Nanobody design against an actinomycete NUDIX domain-containing protein

Target sequence: MATPEYVLRLREKIGHDLLLLPGVCAVIVRENAGEREVLLVRRADNGQWTPVTGIADPGEDADTAAVRETLEETGVRIEVDRVTWIETLEPQTYANGDRCQFFDTCLLAHPVGGEARVGDEESTEVRWFPVSALPPMKARFERKVAHALSGDPRVLIGADGR

Starting nanobody (VHH): EVQLVESGGGLVQPGGSLRLSCAASRFDLDDYDLYWVRQAPGKGLEWVSEIEGGGGSIKYPDSVKGRFTISRDNAKNTLYLQMNSLRPEDTAVYYCAAFPDDDYGRFLGGPAYRGQGTLVTVSS

In silico complex, binder last:
Amino acid sequence: MATPEYVLRLREKIGHDLLLLPGVCAVIVRENAGEREVLLVRRADNGQWTPVTGIADPGEDADTAAVRETLEETGVRIEVDRVTWIETLEPQTYANGDRCQFFDTCLLAHPVGGEARVGDEESTEVRWFPVSALPPMKARFERKVAHALSGDPRVLIGADGR
Amino acid sequence: EVQLVESGGGLVQPGGSLRLSCAASRFDLDDYDLYWVRQAPGKGLEWVSEIEGGGGSIKYPDSVKGRFTISRDNAKNTLYLQMNSLRPEDTAVYYCAAFPDDDYGRFLGGPAYRGQGTLVTVSS
């Protein structure tokens, strides 16, 4: 996955200064043999499992970005059901000196077609996991997956889930 | 310049223990997710422990859970991996790594910091 072109152009003008960028996270759930499953990807750089995530392009709503990123990364076509959680993550300084902070939108979605497969070099595996046997993930993702699966209709806000 | 330097590797018999250290300079470990990853001969990278930044949770894959313990000493800016009940399949080069907490950095060309590694050999 290449850096979005608009981000590269911004960096040419502002250097390493903080960018607030829109991120999306898709919790993709299906029914299989009476059990719900979640689509996860295994990061190539550290071997961790995560939901599909990506950066929205200019002009994209969060659902459009989630559909595009899921198709690119996994080959699965999805329909987004709703927003589940919105938060602004803590700012980070990357190894190249760039500073970023993400406005993160988490979405619940379901598959409507395609077969799960590795779609780019950002992941080494793409797999459906039964909800009873989810792999370890970052705590932030575990909370977002748990909320999306809970049936709670509230959209949570902030790291504390208010 | 940010640096991560691993130490503490060596030759150990099955059932033995080792403690790896990772000294960080020029950045605050608390701002990053910290990992130990390993690479066995002819294999890809495998994470073996994580401690999330900001006092976050600690995670292990099933292959090492109960045997390995990750910890950090903020006063020394040092990450540790205590490895107990070592097995021959734990033989690998072990790296410490620091990743941005946000997951999105992997799309922006700003990868993790990683040290040069320390070799652990578990053999009779």

The target site combined nonpolar residues (L21, I55, L89, Y94, F102) with basic ones (R43, K138, R140) and acidic ones (D45, D98, E122, E142). CDR3 supplied most of the binder's starting contacts. Below, target residues are labelled as such and all others belong to the binder. Numbering runs sequentially along each chain, without an antibody scheme, and "the parent" means the best design at the time. All structures and effects on binding came from prediction, not from laboratory measurement.

1. This design examined D101→S/R106→L, and predicted binding was essentially unaffected. S101 lost the aspartate's salt bridge to target K138. R106 had hydrogen-bonded to target T53 while lying against the like-charged target R43, whereas leucine rested against target D45 and E122. D103 gained a salt bridge to target R140, possibly offsetting the losses. The starting design remained the parent.

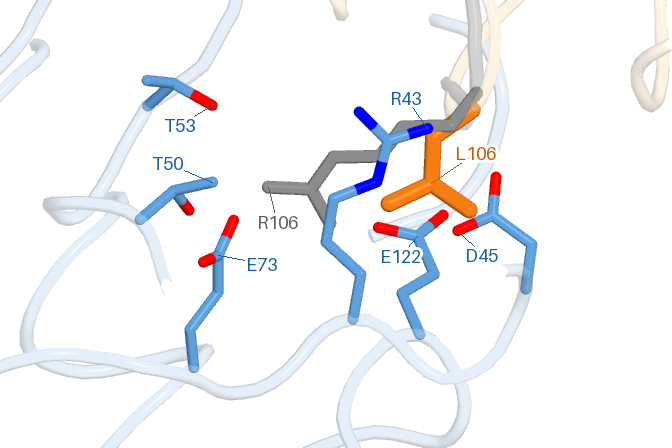
R106→L, with the old side chain in gray, the new one in orange, and target residues including R43, D45, T53 and E122 in blue. In every panel, a dashed line is a polar contact in that particular model; only those that persist from model to model count as bonds in the text.

2. Where R106→L was made alone, predicted affinity slipped. Leucine again gave up the hydrogen bond to target T53, as did D103, and removing a like-charge pairing apparently did not compensate. Comparison with design 1 suggested that D101→S had cushioned this loss.

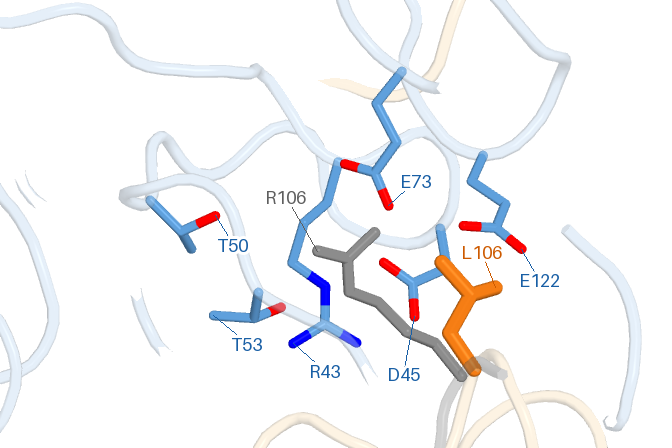
R106→L among target R43, D45, T53 and E122.

3. Following D31→N/F107→G, predicted affinity fell sharply relative to the parent. D31 in CDR1 had only grazed target Q92, while F107 in CDR3 had covered target M1, T53, G54, I55 and E122. The variant could not be placed reliably. Loss of the ring was the likelier cause, although neither swap was tried alone.

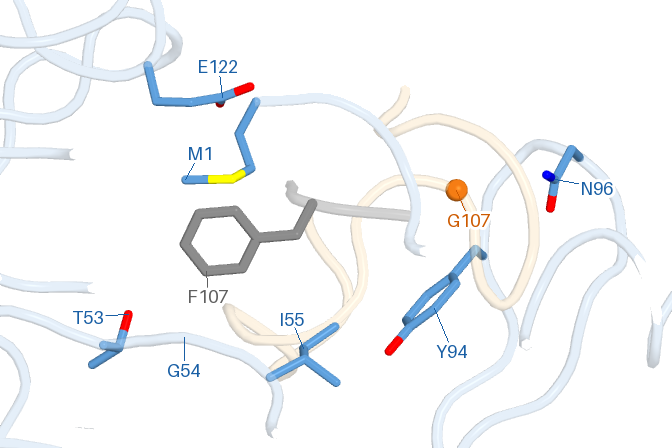
F107→G laid onto the parent's pose, with target M1, T53, I55 and E122.

4. Here the swap was D102→Y in CDR3, and modelled binding was greatly diminished. The aspartate had fitted against target Q92, Y94 and F102, hydrogen-bonding to that tyrosine. No dependable pose emerged for the variant, so it could only be inferred that a bulky ring did not fit this space.

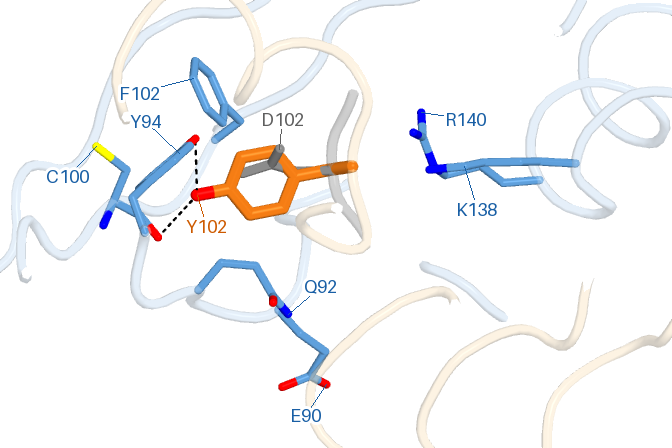
D102→Y with target Q92, Y94, F102 and R140.

5. Where Y104→F was made in CDR3, computed affinity was preserved. The ring still lay against target G23, G54, L89, F102 and D104, but the hydrogen bonds to target D104 and the backbone of target V24 disappeared. The hydroxyl thus seemed to add little net benefit. The parent was kept.

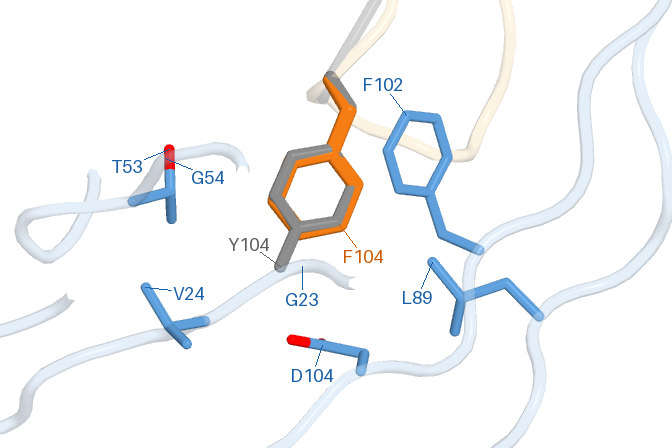
Y104→F with target V24, L89, F102 and D104.

6. Predicted affinity following Y35→N/G110→Y increased over the parent's. In CDR1, N35 replaced packing against target Q48 with a hydrogen bond. In CDR3, where glycine had scarcely reached the target, Y110 packed against target Y94, D98 and C100 and hydrogen-bonded to target R11 and D98. E50 also gained a salt bridge to target K138 as D101 lost its own. The two swaps' contributions could not be separated, and both were carried forward.

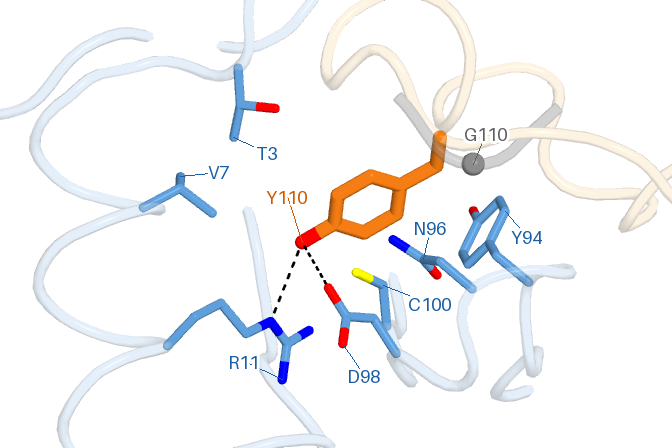
G110→Y with target R11, Y94, D98 and C100.

7. This design examined G53→R in CDR2, which enhanced predicted binding. Glycine had made no consistent contact, and arginine only brushed target E90 and Q92, while R106 gained a hydrogen bond to the backbone of target E122. Attraction to the acidic target E90 may have helped, but such light contact did not fully explain the gain. This design became the parent.

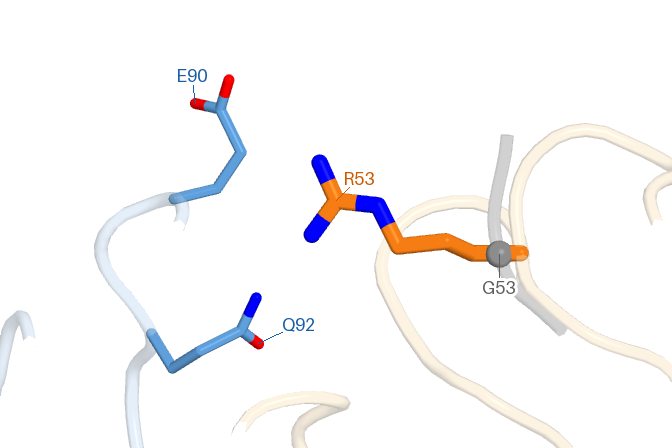
G53→R beside target E90 and Q92.

8. Where F99→D was made in CDR3, predicted affinity climbed. Phenylalanine had leaned on target D45 and N46. Aspartate formed salt bridges to target R43 and K138 and a hydrogen bond to target N46, which apparently outweighed its closeness to the like-charged target D45. N35 also moved its hydrogen bond from target Q48 to target N46. The swap was carried forward.

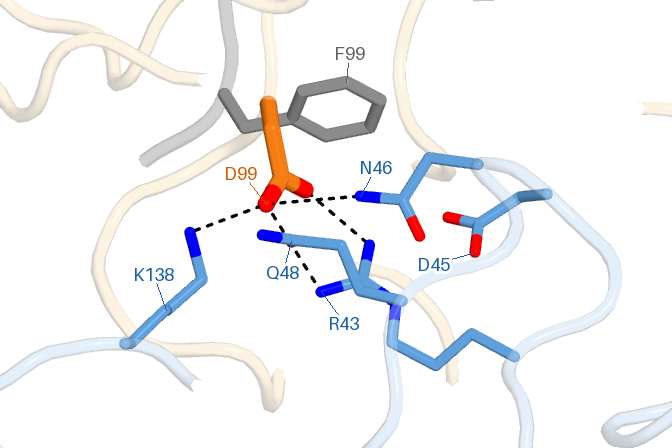
F99→D among target R43, D45, N46 and K138.

9. Following S57→V in CDR2, computed affinity was maintained at the parent's level. Valine packed against target A139, which serine had hardly reached, but this small nonpolar contact brought no evident benefit. The swap was not kept.

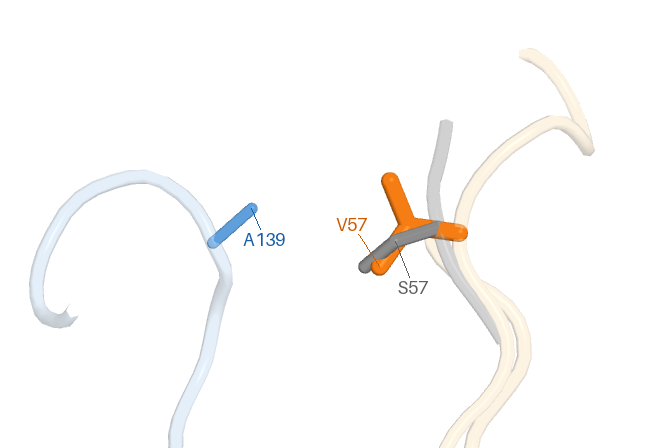
S57→V beside target A139.

10. Here S57→D was examined, and modelled binding was about the same. Aspartate also settled against target A139. Similar results for a charged and a nonpolar side chain suggested a tolerant position at the edge of the interface. The parent kept its serine.

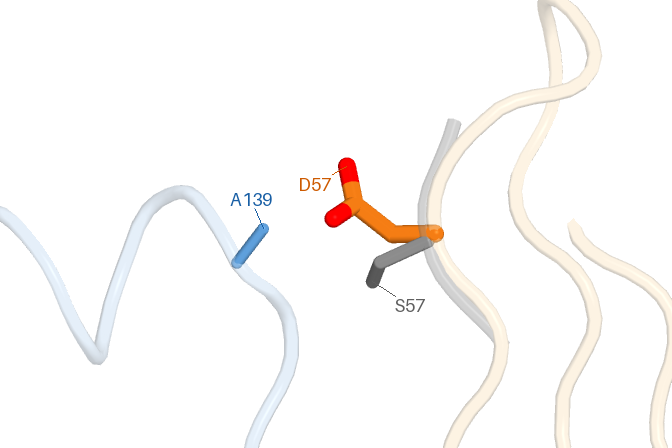
S57→D beside target A139.

11. Where K59→F was made in CDR2, predicted affinity dropped steeply. Lysine had formed a salt bridge to target E142 and a hydrogen bond to the backbone of target M137. Phenylalanine lay along target P136, M137 and K138 but could make neither bond, which probably accounted for the loss.

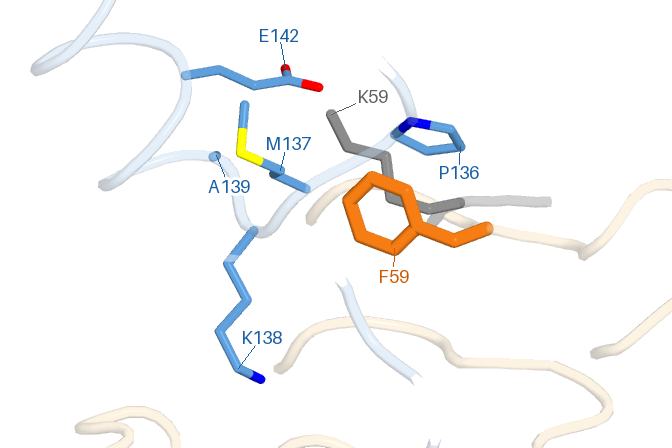
K59→F with target P136, M137, K138 and E142.

12. Predicted affinity following K59→R was maintained. Arginine retained both the salt bridge to target E142 and the bond to target M137, supporting the inference that this position needed a positively charged hydrogen-bond donor. Its extra packing gave no clear advantage, and K59 stayed.

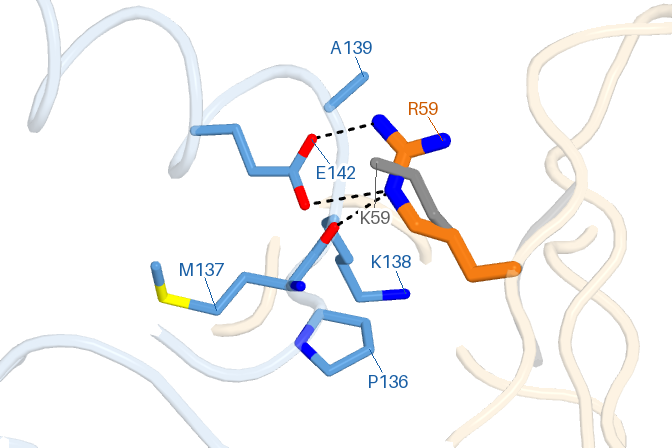
K59→R with target P136, M137, A139 and E142.

13. This design examined S57→T/R106→L, and computed binding was diminished. Threonine, like serine, only skimmed target A139. Leucine again exchanged the hydrogen bond to target T53 for packing against target D45 and E122, and D99 lost its salt bridge to target K138. Design 2 pointed to the leucine as the likely cause.

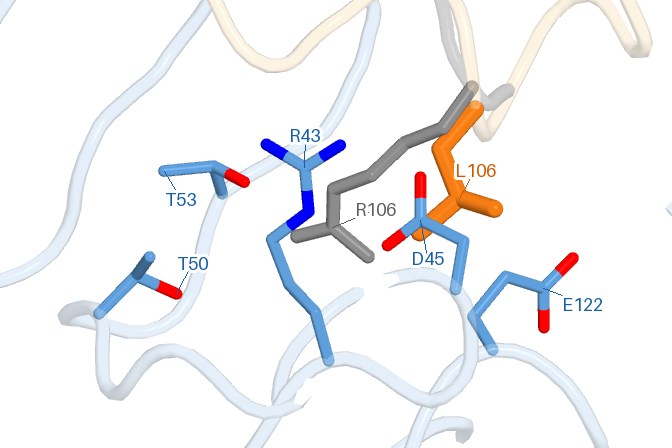
R106→L with target R43, D45, T53 and E122.

14. Where S57→N/R106→P was made, predicted affinity slipped. Asparagine rested against target A139, but proline lost the bond to target T53 and made only glancing contacts. Neighboring F107 also lost its packing against target E122. Proline may have constrained the loop, although its effect was not isolated.

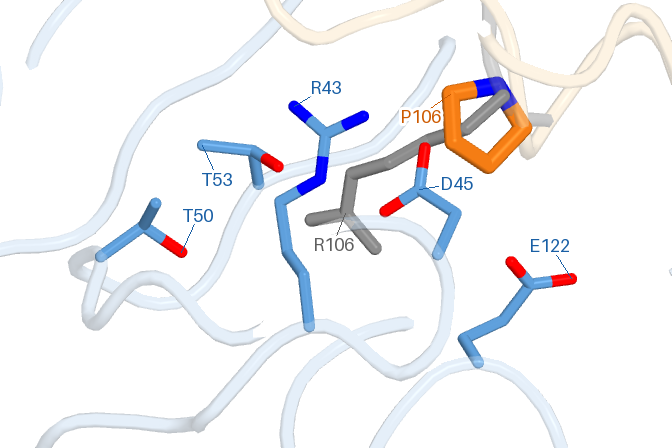
R106→P with target R43, D45, T53 and E122.

15. Following D33→W/D103→Y, modelled affinity decreased greatly from the parent's. In CDR1, W33 touched target K138 without the former salt bridge. In CDR3, Y103 lost the salt bridge to target R43, instead packing against target T53, L89, R140 and F141 and hydrogen-bonding to target D104. Lost charge pairing or added bulk at either position could have been responsible.

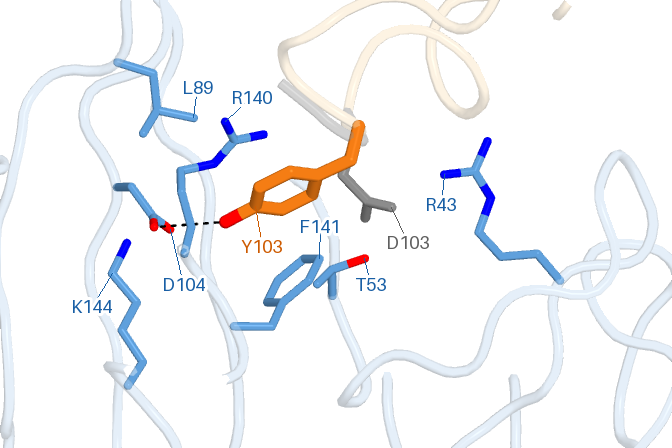
D103→Y among target R43, T53, L89, D104, R140 and F141.

16. Here D103→G was examined, and predicted binding was largely unaffected. Glycine gave up the salt bridge to target R43 and the hydrogen bond to target T53, perhaps offset by new bonds from R53 to target Q92 and from Y113 to target A95. The aspartate therefore seemed dispensable, suggesting that design 15 had suffered from the tyrosine's bulk, from D33→W, or from both. The parent was unchanged.

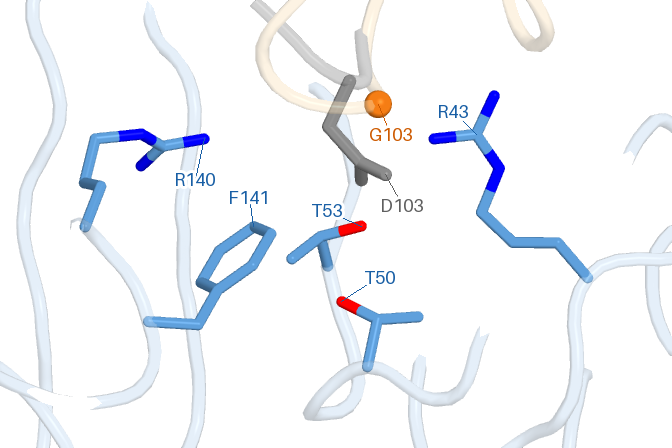
D103→G with target R43, T53 and F141.

17. Where N35→M was made in CDR1, computed affinity slipped. Methionine touched target N46 but lacked asparagine's hydrogen bond to it, and Y32 and K59 lost their bonds to the target backbone. A small polar side chain appeared to suit this spot better, and the swap was dropped.

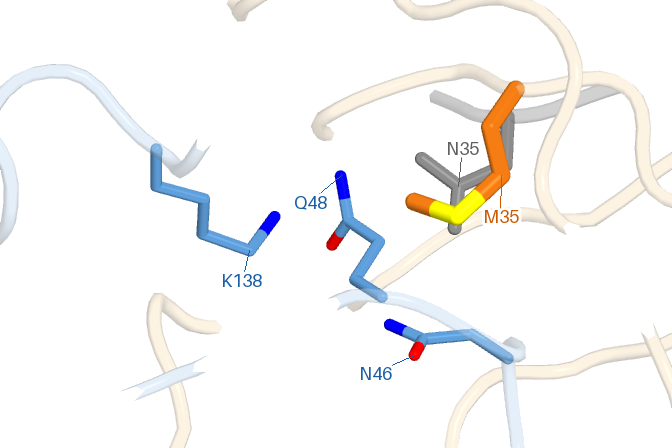
N35→M with target N46, Q48 and K138.

Design 8 was the best overall. It carried Y35→N/G53→R/F99→D/G110→Y and was predicted to bind far better than the starting nanobody, with a confidently modelled interface.

Final sequence: EVQLVESGGGLVQPGGSLRLSCAASRFDLDDYDLNWVRQAPGKGLEWVSEIERGGGSIKYPDSVKGRFTISRDNAKNTLYLQMNSLRPEDTAVYYCAADPDDDYGRFLGYPAYRGQGTLVTVSS

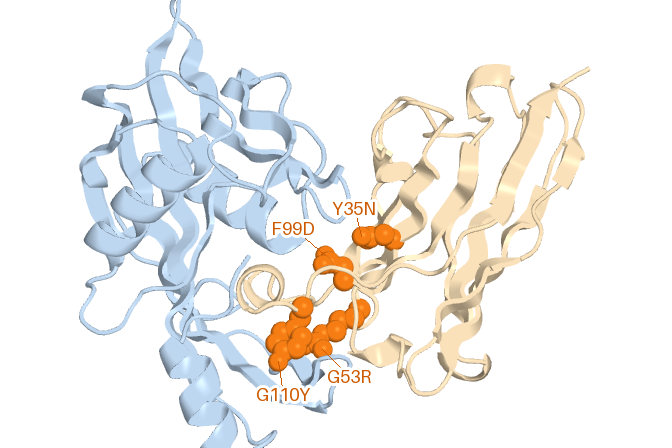
The final complex, with the target in pale blue, the binder in pale orange, and the side chains that differ from the start as orange spheres.

For this target, the predictions favored matching charges: an aspartate at binder position 99 to pair with target R43 and K138, and lysine or arginine at 59 to pair with target E142. They also favored arginine over glycine at 53, and the combination of a small hydrogen-bonding residue at 35 with a tyrosine at 110. The CDR3 contact appeared to rest on a compact aspartate at 102, aromatic rings at 104 (hydroxyl optional) and probably 107, and an arginine at 106 that reached target T53 despite the like charge nearby. Position 57 tolerated varied side chains, and 103 tolerated glycine. The predictions argued against aromatic residues at 59 or 102, bulky rings at 33 and 103 together, methionine at 35, leucine at 106 without S101, and probably proline at 106 or glycine at 107.